User: The target is a DUF1918 domain-containing protein from Streptosporangiaceae, possibly just one domain of it.

Target sequence: MIPGQFTRRDQVAMRRAVVDGTPHRNTAVGEVIGGGHTVNHGTPYVLVCWPGPEGGTDAYHPDRLVRVQRDADGIPRATA

Starting antibody Fv: VH: EVQLVESGGGLVQPGGSLRLSCAASGFSLRIFVMSWVRQAPGKGLEWVSVILGDDMTDYADSVKGRFTISRHNSKNTLYLQMNSLRAEDTAVYYCARFKQGLDVWGQGTTVTVSS VL: DIVMTQSPSFLSASVGDRVTITCRASQGDIGDDLAWYQQKPGKAPKLLIYAASNLASGVPSRFSGSGSGTEFTLTISSLQPEDFATYYCQQYYNISSLTFGQGTKLEIK

In silico complex, binder last:
């Protein structure tokens, strides 16, 4: 089970960009492709693939992420 | 051109230390999961260590407590500090980038632990 | 840790043959979080397949992957001389413990 009640293919953004800040059409939206806990310390992580040639694939504590959908203007908005 | 280049391998006595470096070019390593993988002579691939976002790290049981993965983001370089080296640590050490699978590998650096 | 077991460990085949290598996960369903790698002597491994069935960039179409959950296969539809290599599967269901299968050495008859 992926931490933070995320599921594969969820569209996500950084919380500070969407909840704590002002999102735009180009605010990065990534796809959840996995998650788990580190073996060493049991730290929860969510694995996200970010689009585009400058996008990466990295893991984040679930508290740093929020599920999004794009509104009518194409701006990512938190959903749940 | 995306590239990884390992260095720092060599001959060391049991109980010694080495620091391996992996220089990345063509991409920023700080936005990727990065890993070390080793291969003893004539043997298969063995995962060694991983570094994730927020410098979360993990290690194979065989190296836990002796090896430390780290990175220096402004130098775009990944490191593996190896302490208390043993003969069974003798291997070619690869650094690799995870995107979906380990899609970019260096050519490896050889560590030989022998009296 | 999730143990990945490959079968067979050694395979001998002729040019033009269809070759199948299998990989099994020891612990439960890993979804499609499986990669296949090719390694030739003296060289670094090369990614062939990711997400169980997706062909990596630049990989010839004679390579294909299938399976999900606990059992996965790599297929070479028409073996070429340059396919002589060792093949590894790897799970990344837990990105914090990237275990490999023990390898399958493929030799051309």

Where does the antibody sit?

Model: It covers a site made of strands and loops. The heavy chain (HC) pairs backbone to backbone with the target strand carrying Thr57 and Ala59, and reaches the loop from Thr38 to Asn40. The light chain (LC) meets Arg8 and Tyr45. All structures and outcomes here are computed, so however plausible, they remain unmeasured.

Numbering is sequential along each chain, and residues without HC or LC belong to the target. Each trial is compared with the reference, the best design so far.

User: What happens with HC Q100R in CDR-H3 and LC D32E in CDR-L1?

Model: The pair is expected to enhance affinity, and both enter the reference. HC Gln100 has no stable contact, while the longer arginine just reaches Cys49. LC residue 32 makes no lasting contact as either acid. Elsewhere, LC Ser96 settles against Thr38 and HC Leu52 leaves Tyr45. These small shifts do not clearly explain the gain, and neither mutation can be credited alone.

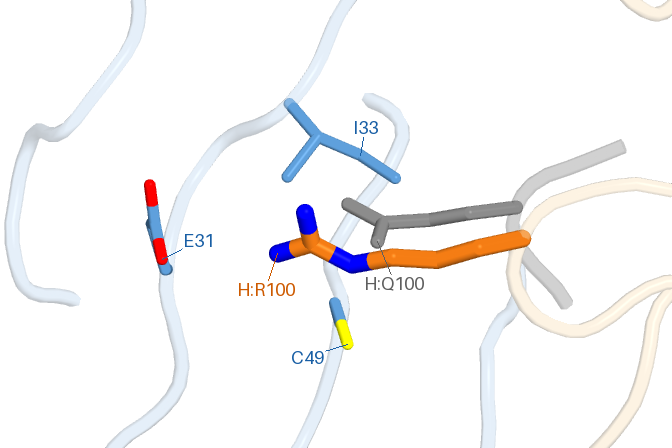
HC Q100R is shown near target Glu31, Ile33 and Cys49, with the old side chain gray, the new one orange and target residues blue. Here and below, any dashes link polar atoms that lie close in one sampled model; the text goes by what most predictions agree on, which may be fewer bonds.

User: What about HC D58L, in CDR-H2?

Model: It is expected to reduce affinity sharply, so the reference stands. HC Asp58 lies against Thr38, Val39 and Asn40 and hydrogen-bonds to the backbone of the latter two. Leucine has no polar group to offer and only brushes the loop. Nearby, HC Gly53 loses its backbone bond to Ala59, and HC Asp54 and HC Met56 lose packing. A hydrogen bond from this position probably helps anchor CDR-H2.

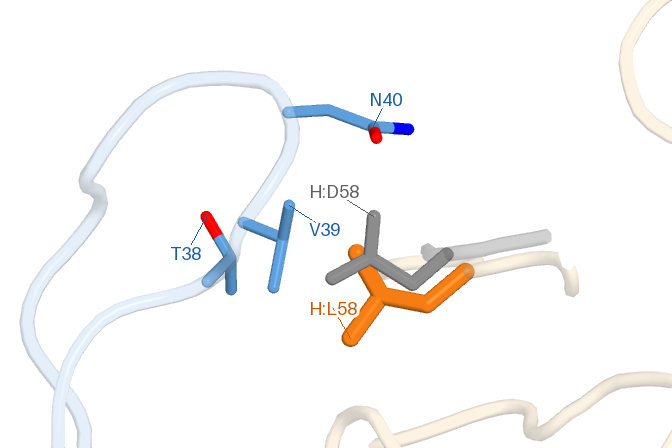
HC D58L is shown with target Thr38, Val39 and Asn40.

User: And its neighbor, HC T57Y?

Model: By the model, this design is less likely to bind, and it is dropped. Threonine and tyrosine both merely graze Asn40, so the larger ring adds no interaction. The contacts do not explain the decline.

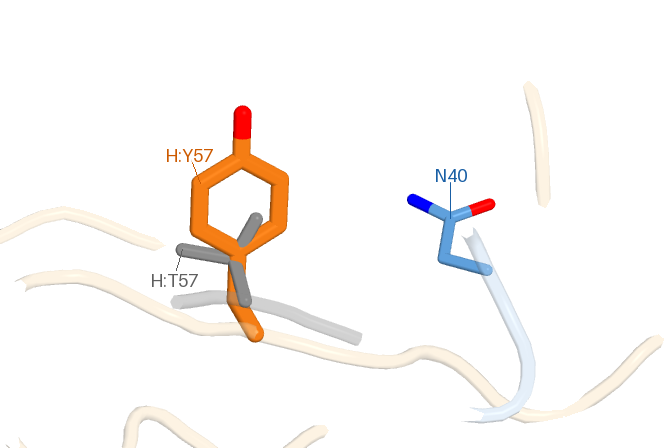
HC T57Y is shown with target Asn40.

User: How does HC I31R, in CDR-H1, fare?

Model: It is expected to enhance affinity and joins the reference. HC Ile31 rests on Gly56. Arginine instead lies along Glu54, forms a salt bridge with it and hydrogen-bonds to its backbone, while keeping the main-chain bond to Thr57. A long, positive side chain seems to suit this acidic loop, enough to outweigh HC Asp58 losing its packing on Thr38.

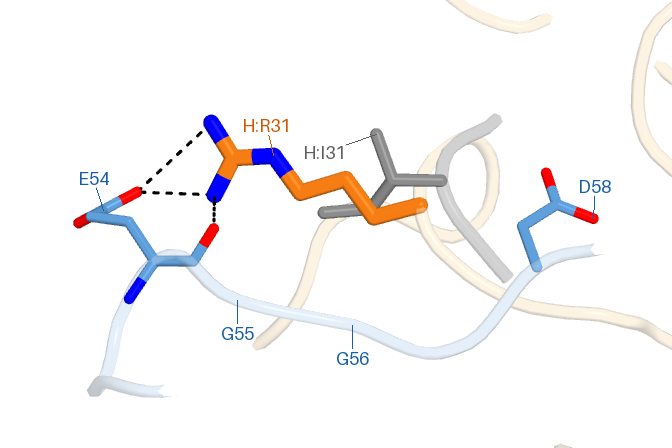
HC I31R is shown with target Glu54, Gly55, Gly56 and Asp58.

User: Take HC M56S in CDR-H2 together with LC I95V in CDR-L3.

Model: The model makes binding much less likely, and neither is kept. HC Met56 nestles against Thr38, Thr43 and Tyr60, none of which the short serine holds. LC Val95 retains isoleucine's backbone bond to Tyr45 and its packing on Tyr45 and Leu47. HC Asp54 loses its salt bridge with Arg64, though HC Lys99 and HC Arg100 gain packing on Cys49. The lost CDR-H2 contacts may be responsible, but this trial cannot separate the mutations.

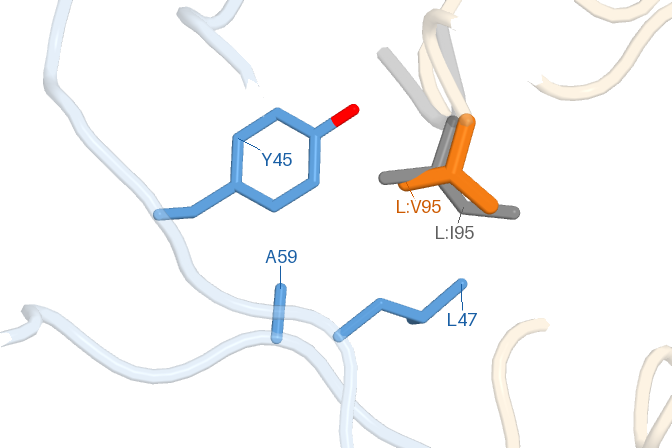
LC I95V is shown with target Tyr45, Leu47 and Ala59.

User: What comes of HC D58Y with LC G31Y, in CDR-L1?

Model: Together they are expected to enhance affinity, and both are carried forward. HC Tyr58 trades aspartate's bonds to the Val39 and Asn40 backbone for a hydrogen bond to Thr38, and packs against Thr38 and Val39. Unlike leucine, it offers bulk along with a polar group. LC Tyr31 leans on Arg8, where glycine had no lasting contact.

The wider interface shifts too. LC Glu32 forms a salt bridge with Arg9, HC Arg100 packs against Cys49, and LC Tyr93 bonds to Tyr45 through its backbone as LC Asn94 lets go. HC Leu52 loosens from Ala59 and HC Met56 from Thr43. Either tyrosine, or both, could drive the gain.

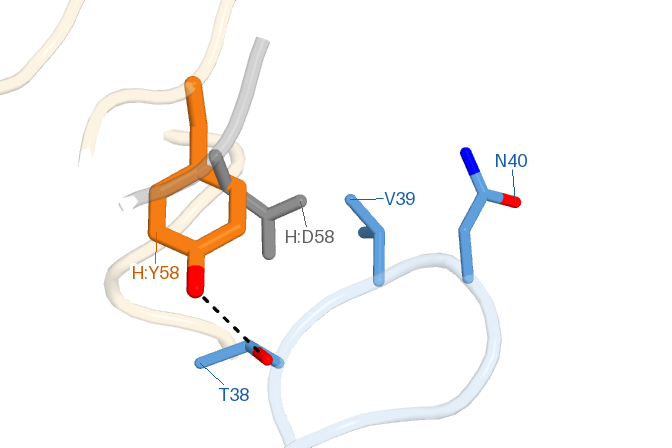
HC D58Y is shown with target Thr38, Val39 and Asn40.

User: And HC M56S on its own?

Model: It is expected to leave affinity about the same, so the reference keeps methionine. In this reference HC Met56 has no stable contact, and serine makes none either. That does not pin the earlier loss on LC I95V, because methionine was still touching the target in that background.

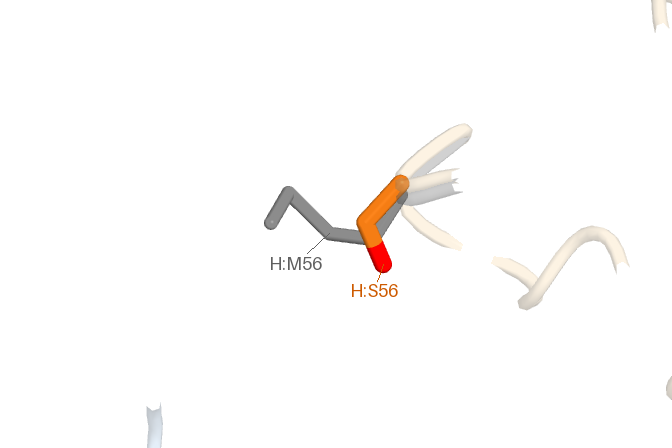
HC M56S is shown, with no target residue close enough to draw.

User: What do HC L52Y and HC G53R do in CDR-H2?

Model: They make the design far less likely to bind, by the model, and are discarded. In the reference, HC Leu52 skims Asp58 and Ala59, and the HC Gly53 backbone hydrogen-bonds to Asp58. The mutant cannot be placed reliably on the target, so its contacts are unknown. Larger side chains may crowd this close approach to the strand, but that is an inference about the pair.

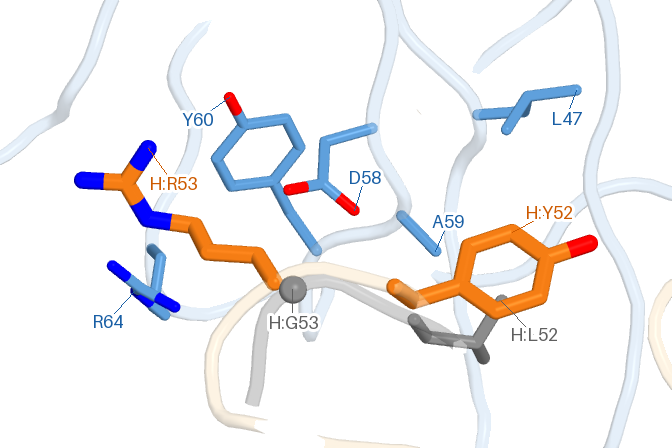
HC G53R and HC L52Y are shown with target Leu47, Asp58, Ala59, Tyr60 and Arg64.

User: How about HC L52M with LC D29S, in CDR-L1?

Model: Predicted affinity hardly moves, and the reference stays. The flexible methionine packs against Ala59, which leucine only skims. LC residue 29 has no steady partner as either aspartate or serine.

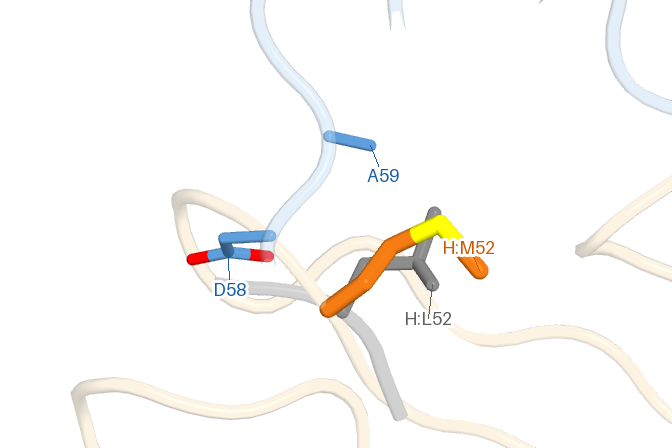
HC L52M is shown with target Asp58 and Ala59.

User: What is the outcome of HC R31S with LC D33T, in CDR-L1?

Model: This pair is expected to reduce affinity greatly and is not adopted. HC Ser31 keeps the main-chain bond to Thr57 but gives up arginine's packing and hydrogen bond at Glu54. LC Thr33 loses aspartate's salt bridge with Arg8 and only brushes Ile33. Each mutation removes a charged side chain facing an opposite charge, so both plausibly contribute.

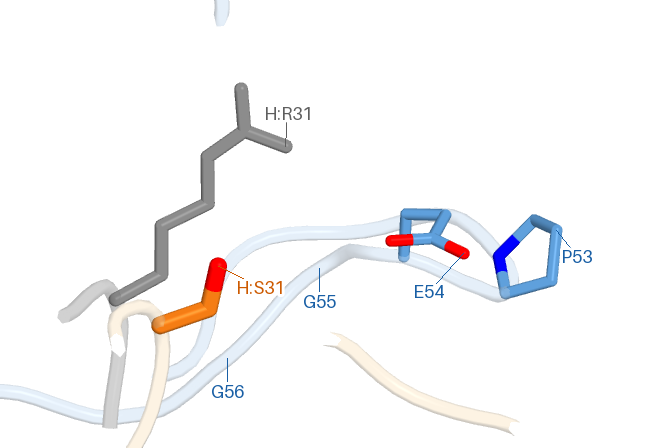
HC R31S is shown with target Pro53, Glu54, Gly55 and Gly56.

User: And HC R100N?

Model: Binding becomes much less likely in the model, so arginine stays. In the current reference, HC Arg100 forms a salt bridge with Glu31 and lies against Cys49. The shorter, neutral asparagine has only glancing contact with Ile33 and Cys49. The bridge between LC Glu32 and Arg9 also disappears, which suggests that the arginine supports a wider network of charges.

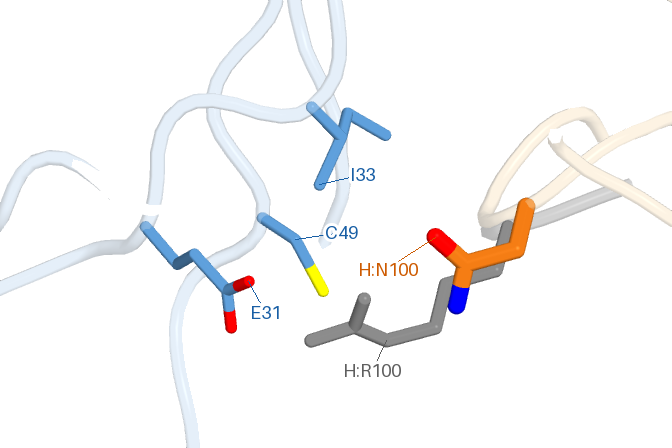
HC R100N is shown with target Glu31, Ile33 and Cys49.

User: What about serine there, HC R100S?

Model: It too is expected to reduce affinity steeply, and the reference holds. Serine just grazes Ile33. The Glu31 salt bridge and Cys49 packing are gone, and LC Glu32 again parts from Arg9. Both replacements point to a need for reach and positive charge, though they cannot tell which matters more.

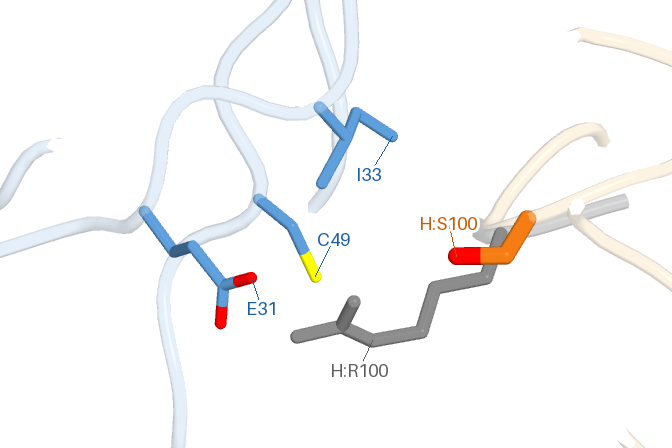
HC R100S is shown with target Glu31, Ile33 and Cys49.

User: How does HC L52M behave alone?

Model: The design is about as likely to bind as the reference, by the model, so leucine remains. Methionine again turns a light touch on Asp58 and Ala59 into packing on Ala59, without evident benefit. Since the result is similar with and without LC D29S, that mutation also appears neutral.

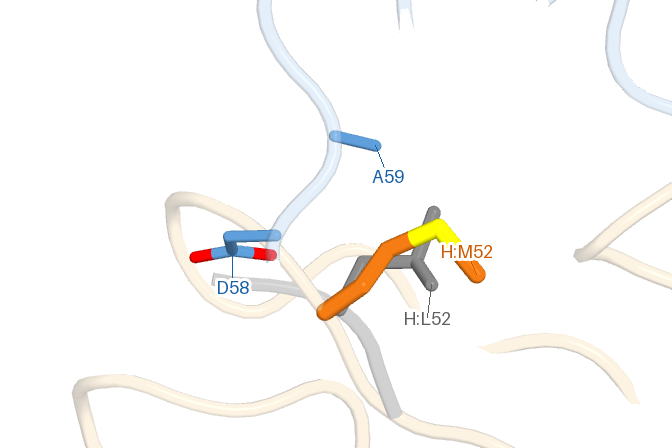
HC L52M is shown with target Asp58 and Ala59.

User: What follows from HC R31G with LC Y93F, in CDR-L3?

Model: They are expected to reduce affinity and are set aside. HC Gly31 preserves the main-chain bond to Thr57 but has no side chain to engage Glu54. LC Phe93 keeps tyrosine's bond to Tyr45, which comes from the backbone and needs no hydroxyl. HC Phe32 gains packing on Gly55, and HC Lys99 bonds to the backbone of Gly52 and Gly55. Losing Glu54 is the likelier cause, although neither mutation is isolated.

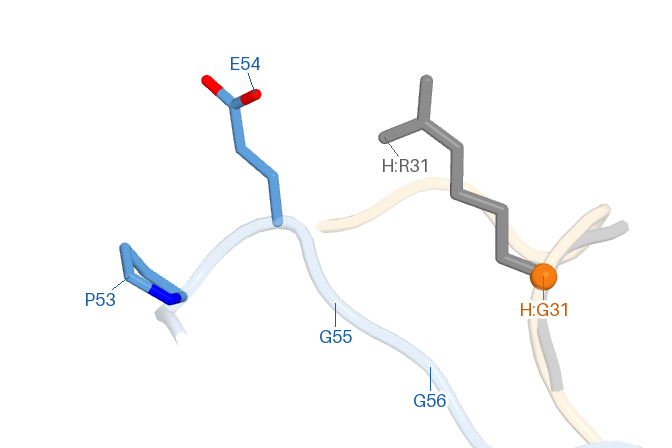
HC R31G is shown with target Pro53, Glu54, Gly55 and Gly56.

User: And HC F32L in CDR-H1 with LC S97D in CDR-L3?

Model: The model finds this design far less likely to bind, leaving the reference in place. HC Leu32 rests on Gly56 as phenylalanine does, and LC Asp97, like serine, only brushes Val39. The visible change is next door, where HC Arg31 loses its hold on Glu54 and its backbone bond to Thr57, and ends up near the like-charged Arg64. The aromatic ring may help position CDR-H1, but the added negative charge could also play a part.

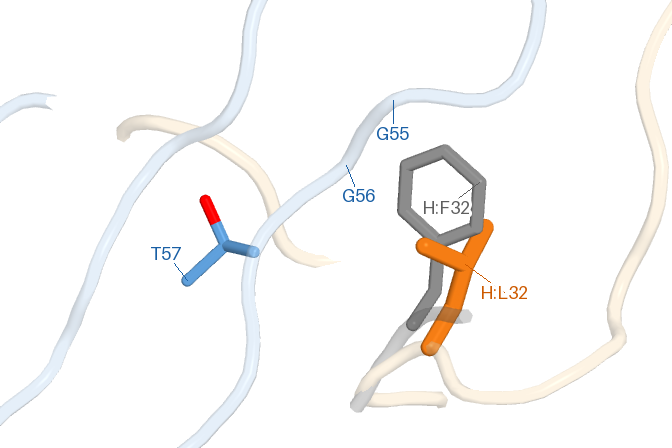
HC F32L is shown with target Gly55, Gly56 and Thr57.

User: Which design is best overall?

Model: It is the reference carrying HC I31R, HC D58Y, HC Q100R, LC G31Y and LC D32E. By the model, it is far more likely to bind than the start, and its interface is predicted with confidence.

Final sequence: VH: EVQLVESGGGLVQPGGSLRLSCAASGFSLRRFVMSWVRQAPGKGLEWVSVILGDDMTYYADSVKGRFTISRHNSKNTLYLQMNSLRAEDTAVYYCARFKRGLDVWGQGTTVTVSS VL: DIVMTQSPSFLSASVGDRVTITCRASQGDIYEDLAWYQQKPGKAPKLLIYAASNLASGVPSRFSGSGSGTEFTLTISSLQPEDFATYYCQQYYNISSLTFGQGTKLEIK

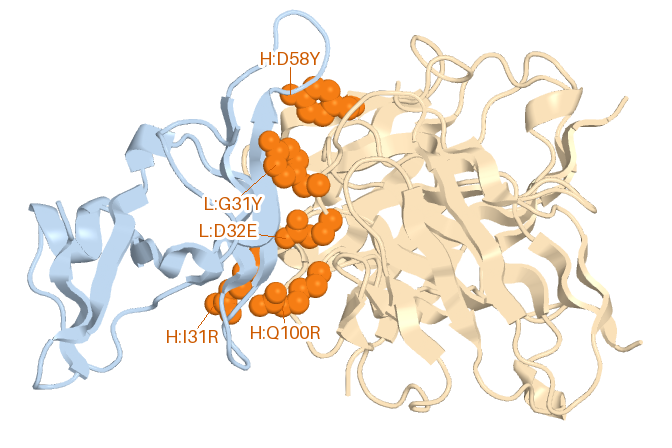
The whole final complex is shown, with the target pale blue, the binder pale orange and side chains that differ from the start as orange spheres.

User: What does this target want from a binder?

Model: The predictions favor matching charges around a core of backbone hydrogen bonds. HC Arg31, HC Val33 and HC Lys99 bond through their main chains to Thr57, HC Gly53 to Asp58, and LC Tyr93 and LC Ile95 to Tyr45. HC Phe98 and LC Ile95 add hydrophobic packing on Leu47.

Single mutations give the clearest support for long, positive side chains at HC 31, facing Glu54, and HC 100, facing Glu31 and Cys49, and for a hydrogen-bonding side chain at HC 58, beside Thr38 and Val39. Combined mutations suggest keeping acids at LC 32 and LC 33 for Arg9 and Arg8, and aromatic rings at LC 31 and HC 32.

The predictions disfavor short, neutral residues at HC 31 or HC 100, leucine at HC 58, tyrosine at HC 57, and enlarging HC 52 and HC 53 together. In the final background, they tolerate methionine at HC 52 and serine at HC 56 or LC 29.